A lone phenylalanine sits among the leucines, methionines and charged side chains of the binding site on this target, a DNA-binding MarR family transcriptional regulator from Actinomycetes.

Target: MGTAEDLELAEALEALLQRVACSQADSDLESMAGRDMSLTQFRCLVALAVEDEAIPIHQLAEQLHMSLPTAGRTIDRLVAQHLVIRREDPHDRRVRRVCVSAEGKQVVTGIDKARHEALLAFVHSLDPSDSARLQDALRPIVGPTSPQQHRLEGRHA

Starting 65-residue minibinder: MSDAAAAALIFEIFWTLAPIVPPDSDVDVTLTVDVDPDGEHYDTTLRIRRGDRTTVFRFRAPRRR

Co-folded model of the target and the binder:
Amino acid sequence: MGTAEDLELAEALEALLQRVACSQADSDLESMAGRDMSLTQFRCLVALAVEDEAIPIHQLAEQLHMSLPTAGRTIDRLVAQHLVIRREDPHDRRVRRVCVSAEGKQVVTGIDKARHEALLAFVHSLDPSDSARLQDALRPIVGPTSPQQHRLEGRHA
Amino acid sequence: MSDAAAAALIFEIFWTLAPIVPPDSDVDVTLTVDVDPDGEHYDTTLRIRRGDRTTVFRFRAPRRR
């Protein structure tokens, strides 16, 4: 059983998370308006969005540790939604390559930008002294920026 | 909690679950966002399927344009 102070802190953190989520919600909901997306579809879309070139479907399946039939079915659904483009390999017509469409890239990058902008707006709404205190409090908890955080955003390119 | 806040939280949970749930597991999570006929609201549905069991969360949120 936590202390009363622990409960009050947990409630404050919950309110903060809700405030940030609410400030980005319209952009997130508009990105998804008219769409039906599974987690597996989202993982494929994100992985393709960081690729510079169309890749073979089997490569995508290997990268995401999914079966080739699952990858194929997932790609079919994303193509039907116009989020992914299927192309023939220029050197082997039997190989199907896939890449994210412009619309698909906007879904992925729009969500990332909306979250970043919501967080910046929240920080800008704070008095400078509150912002400094929050930063000081967070630093020992989050510690040095993890290389793996940067890896998720940049290294798949 | 308002319907808009609930919809935002469900959406955040969906994006948080994406890197955690294995792609070939018996758990399937789907997010659907529709715009109501009046053009003024989102109708948001989160489905969590595990085997034969499905849990559905539905929220209606105001649309800001």

All structures and binding outcomes here are computer predictions, not measurements. The binder lays its first helix against the target's helices and pairs its first strand with target residues Gly34 to Leu39. Each mutant is compared with the template, the best design so far.

## Mutant 1

Hypothetically, would W15L make binding worse or better?

Result: Better, as predicted, so it becomes the template. In the binder's first helix, Trp15 touches target Phe42 and Ile111. Leucine keeps only Phe42, but binder Phe11 takes over Ile111, Phe14 reaches target Met37, and Glu12 hydrogen-bonds to target Gln24. The smaller side chain probably lets its neighbours settle in.

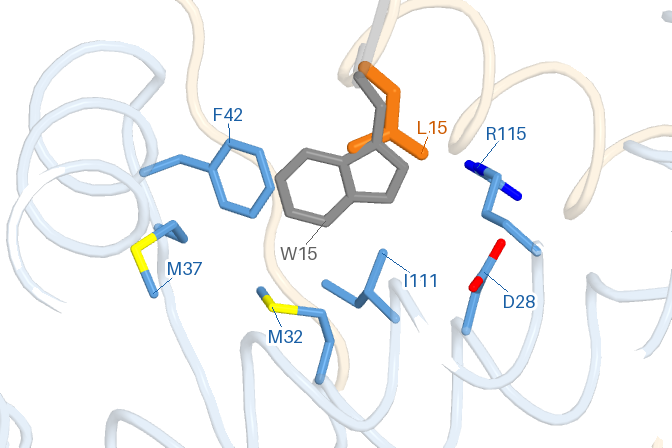
W15L, old side chain gray and new orange, with target residues including Phe42 and Ile111 in blue. Each close-up shows one of several predicted models, with close polar atoms joined by dashes; the text follows the consensus of the predictions, so the two can differ.

## Mutant 2

Does P19R/F59V make the binder stickier?

Result: Yes, stickier in the model, and both edits are kept. Neither new residue contacts the target steadily, but binder Leu17 gains a backbone hydrogen bond to target Arg43, and Pro23 moves from target Met66 to His65. Removing a helix proline may help, though it is not tested alone.

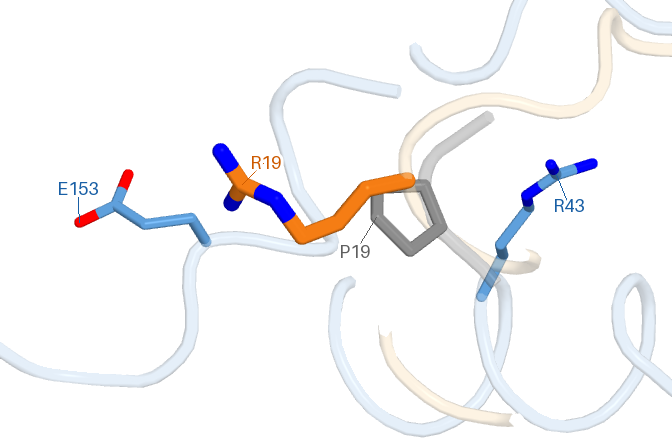
P19R with target Arg43 and Glu153.

## Mutant 3

Does A7V/R19Y/L31V improve binding, or is it a liability?

Result: It's a predicted liability. Binder Val7 gains target Ala25 and Leu29, while Tyr19 finds little. On the first strand, shortening Leu31 loses target Met32, and binder Phe11 leaves Ile111. These hydrophobic losses may outweigh the gain.

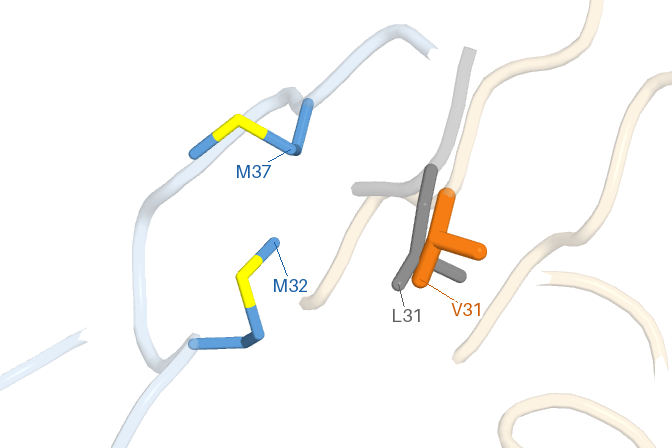
L31V with target Met32 and Met37.

## Mutant 4

At a best estimate, does D24L strengthen, weaken or preserve binding?

Result: Weakens, by this computed estimate. The binder's loop residue Asp24 rests against target Met66, whereas leucine finds no steady partner. Farther off, binder Glu12 loses its bond to target Gln24. A greasy side chain seems to gain nothing here.

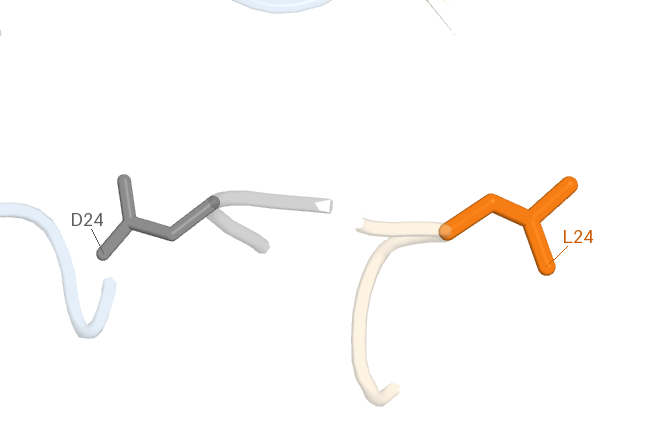
D24L, with the old binder laid onto the new pose and no target residue near enough to draw.

## Mutant 5

Would P22Y/D24F/Y42S make binding worse or better?

Result: Far worse in the prediction, with no reliable binding arrangement. On the binder's second strand, Tyr42 normally covers target Leu29 and hydrogen-bonds to Glu30. Serine is probably too short for that, though the two new aromatics in the loop may share the blame.

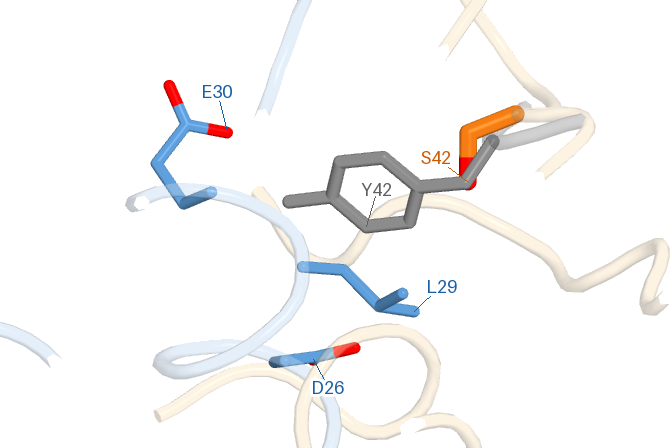
Y42S, laid onto the template's pose, with target Asp26, Leu29 and Glu30.

## Mutant 6

Does R19P/V35L make the binder stickier?

Result: No, it is predicted to be less sticky. Binder Val35 touches target Ala33, and leucine does not. With proline back at 19, binder Leu17 loses its backbone bond to target Arg43, which suggests that proline disturbs this end of the helix.

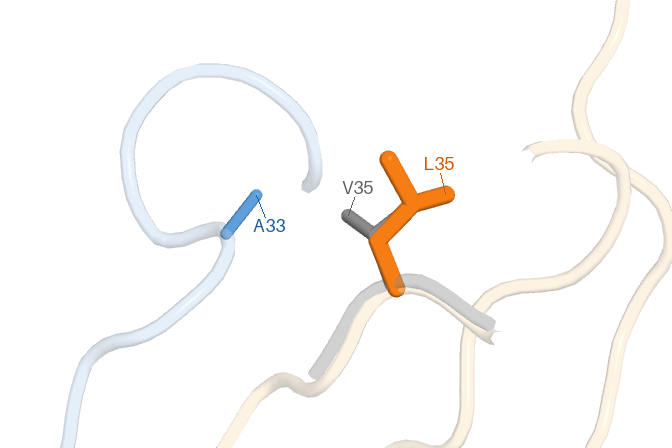
V35L with target Ala33.

## Mutant 7

Is F11L/P23I/R63E an improvement or a liability?

Result: A large predicted liability. Binder Leu11 loses target Met32 and Ile111, which the ring reached, and Glu63 gives up arginine's salt bridge to target Glu30. Ile23 finds target Arg43, Leu64 and Met66, apparently too little compensation.

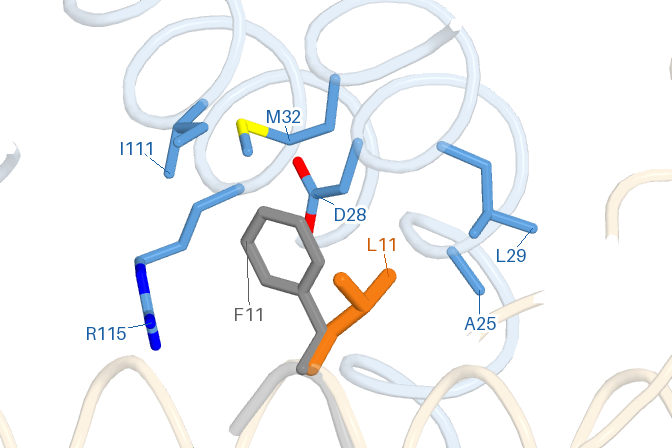
F11L with target Asp28, Leu29, Met32 and Ile111.

## Mutant 8

Does F11W/F14Y/L17V strengthen, weaken or preserve binding?

Result: Weakens it greatly, by this prediction, leaving no convincing pose. These helix positions normally meet target Met32 and Ile111, Met37 and Phe42, and Leu39, respectively. Larger rings may crowd this surface while valine falls short, but the effects cannot be separated.

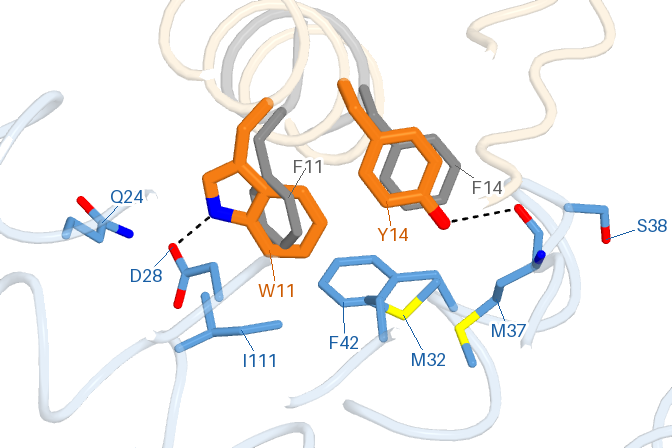
F11W and F14Y with target Met32, Met37, Phe42 and Ile111.

## Mutant 9

Hypothetically, would A4R/I13L/T32S make binding worse or better?

Result: Better, as modelled, and all three join the template. Binder Ala4 only grazes target Ala25, but arginine forms a salt bridge with Asp26 and a hydrogen bond to the Cys22 backbone, the likeliest source of the gain. Binder Leu13 makes no steady contact, and Ser32 keeps threonine's bond to target Asp36.

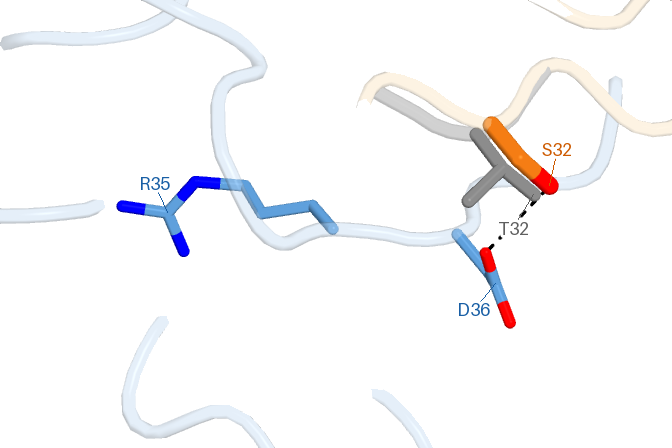
T32S with target Arg35 and Asp36.

## Mutant 10

Does V21F make the binder stickier?

Result: No, far less sticky in the model. This loop position keeps its backbone bond to target Arg43 but loses its packing against Leu39. The ring presumably cannot fit where the compact valine sits.

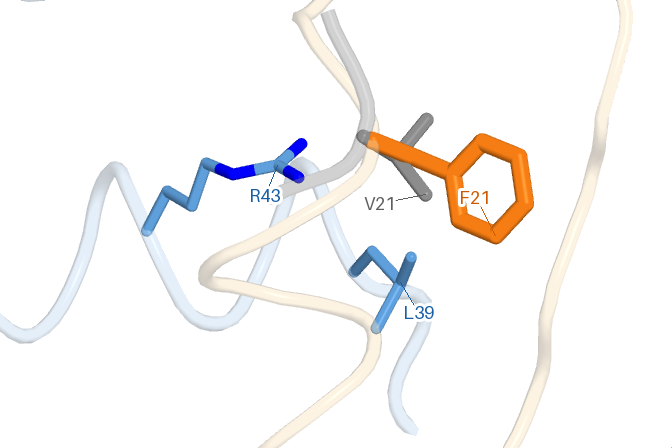
V21F with target Leu39 and Arg43.

## Mutant 11

Does F11L/E12A/L31F improve binding, or is it a liability?

Result: It's a serious predicted liability. Binder Leu11 again misses target Met32 and Ile111, and Ala12 gives up glutamate's bonds to Gln24 and Arg115. Binder Phe31 reaches target Leu29, but Val33 and Thr44 lose it, perhaps displaced by the ring.

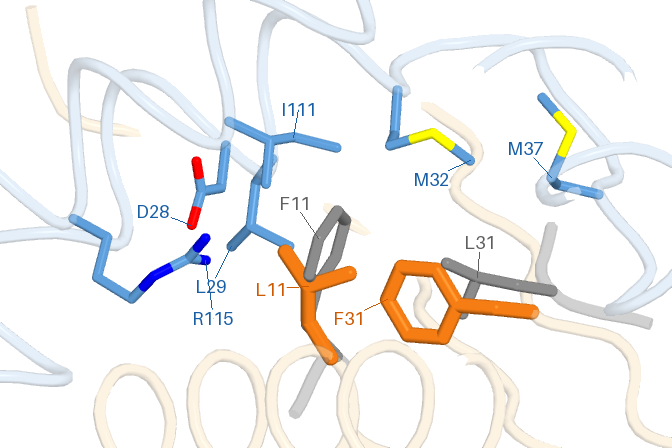
L31F and F11L with target Leu29, Met32, Met37 and Ile111.

## Mutant 12

What is your best estimate of the effect of L15Y/L31Q?

Result: It weakens predicted binding sharply, and no dependable pose emerges. The two binder leucines normally lie against target Phe42 and Met32. A bulky tyrosine and a polar glutamine plausibly suit those oily surfaces poorly.

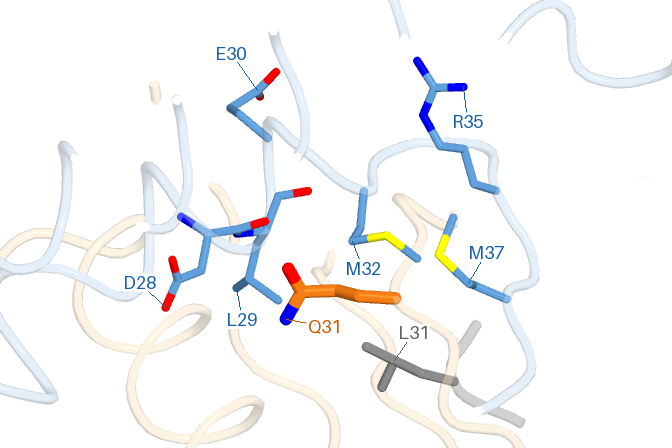
L31Q, laid onto the template's pose, with target Leu29, Met32 and Met37.

## Mutant 13

Would E12P/Y42F/R64M make binding worse or better?

Result: Far worse, as computed. Binder Pro12 loses the links to target Gln24 and Arg115 and may bend the helix. Binder Phe42 still packs but lacks the hydroxyl that bonded to target Glu30. Met64, like the arginine before it, touches target Asp26.

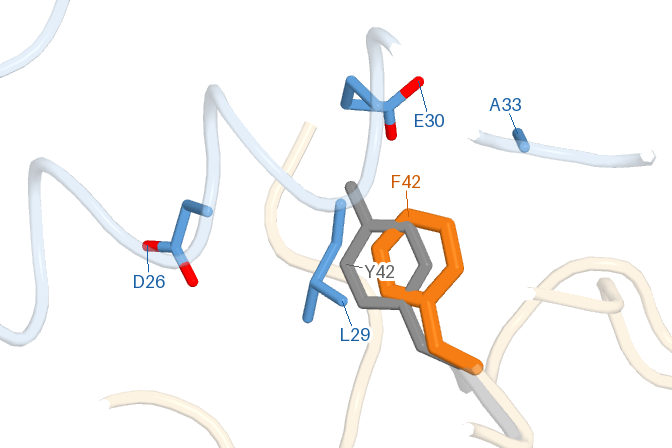
Y42F with target Leu29 and Glu30.

## Mutant 14

Does L15P/L17D/L31V make the binder stickier?

Result: No, it is predicted to be far less sticky, and the binder shifts. Its Pro15 only brushes target Phe42, Asp17 loses Leu39 and Arg43, and Val31 loses Met32. Three hydrophobic contacts fade together, and proline probably strains the helix too.

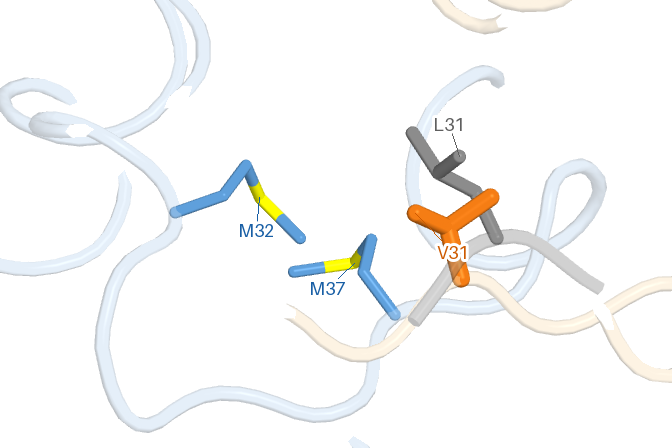
L31V with target Met32 and Met37.

## Mutant 15

Is L9M an improvement or a liability?

Result: Neither; it's about neutral in the prediction, so the template stays. Methionine in the binder's first helix touches target Gln18, which leucine did not, but this contact seems to add little.

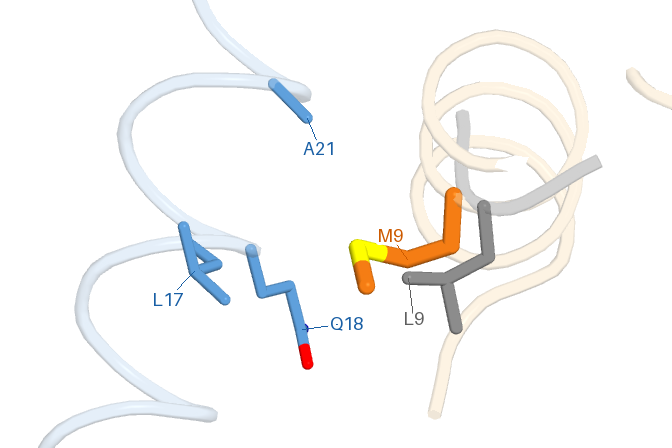
L9M with target Leu17, Gln18 and Ala21.

## Mutant 16

Does M1K/L31I/T44A strengthen, weaken or preserve binding?

Result: Weakens, by this prediction. Binder Ile31 keeps the backbone pairing with target Met37 but, like valine, misses Met32, suggesting that early branching suits this spot poorly. Ala44 largely lets go of target Leu29, and Lys1 has no steady partner.

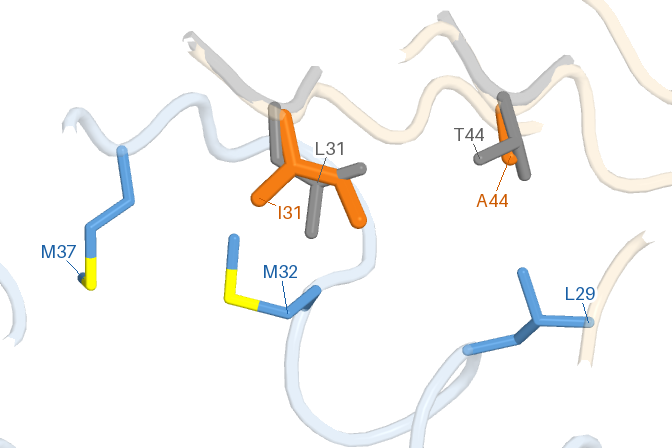
L31I and T44A with target Leu29, Met32 and Met37.

## Mutant 17

Hypothetically, would L17I/R19H make binding worse or better?

Result: Far worse, as modelled. Binder Ile17 still touches target Leu39 but loses the backbone bond to Arg43, while binder Val21 slips off Leu39. His19 makes no steady contact. Either edit might unsettle the end of the helix.

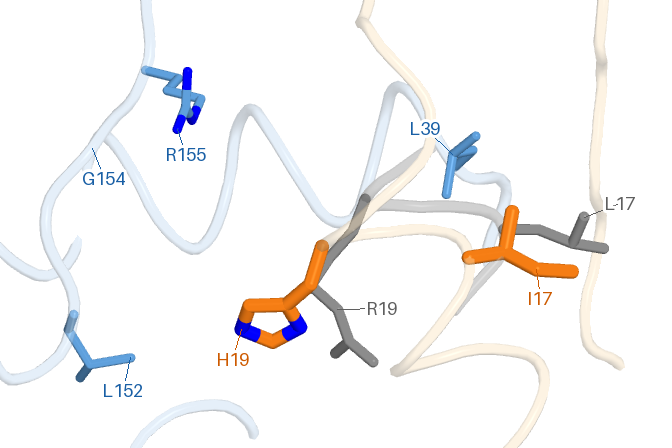
L17I and R19H with target Leu39 and Arg155.

## Mutant 18

Does L9M/T30I/D34R make the binder stickier?

Result: Yes, stickier in the prediction, and all three are kept. Binder Asp34 hardly meets the target, whereas arginine packs against Gly34, hydrogen-bonds to the Arg35 backbone and forms a salt bridge with Asp36. Binder Met9 and Ile30 make little contact, so the charge reversal is the likeliest cause.

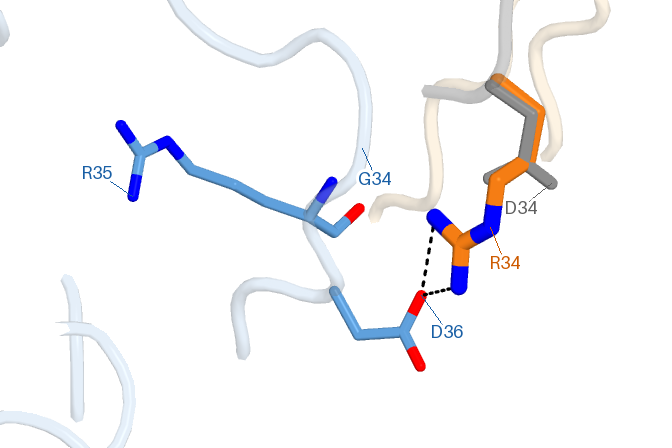
D34R with target Gly34, Arg35 and Asp36.

## The final design

Mutant 18 is the best overall, predicted to bind far better than the start, with a confidently modelled interface. It carries A4R/L9M/I13L/W15L/P19R/T30I/T32S/D34R/F59V.

Final sequence: MSDRAAAAMIFELFLTLARIVPPDSDVDVILSVRVDPDGEHYDTTLRIRRGDRTTVFRVRAPRRR

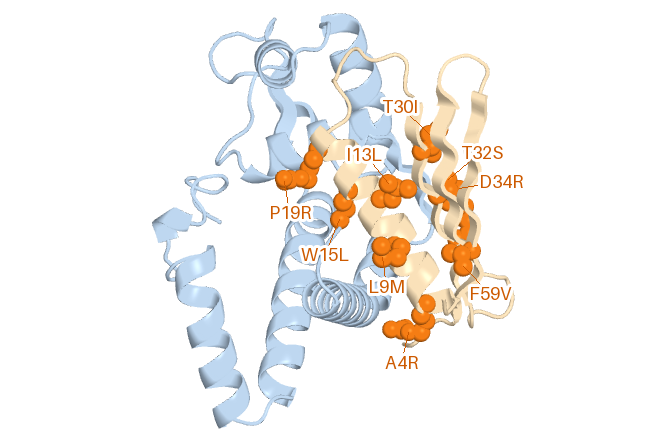
The final complex, target pale blue and binder pale orange, with side chains changed from the start as orange spheres.

## What this target wants

The predictions favor a closely fitted hydrophobic face: binder Phe11 against target Met32 and Ile111, Phe14 against Met37 and Phe42, Leu15 against Phe42, and Leu17 and Val21 against Leu39. Beside it, binder Val29, Leu31 and Val33 pair their backbone with the target's strand.

Around this core, they favor complementary polar groups: binder Arg4, Arg34 and Arg63 facing target Asp26, Asp36 and Glu30, Glu12 meeting Gln24 and Arg115, and Tyr42 bonding to Glu30.

They disfavor tryptophan at binder position 15, phenylalanine at 21 and leucine at 24. Prolines in the first helix and replacements for Phe11, Leu17 or Leu31 also look best avoided, although that evidence comes only from combined edits.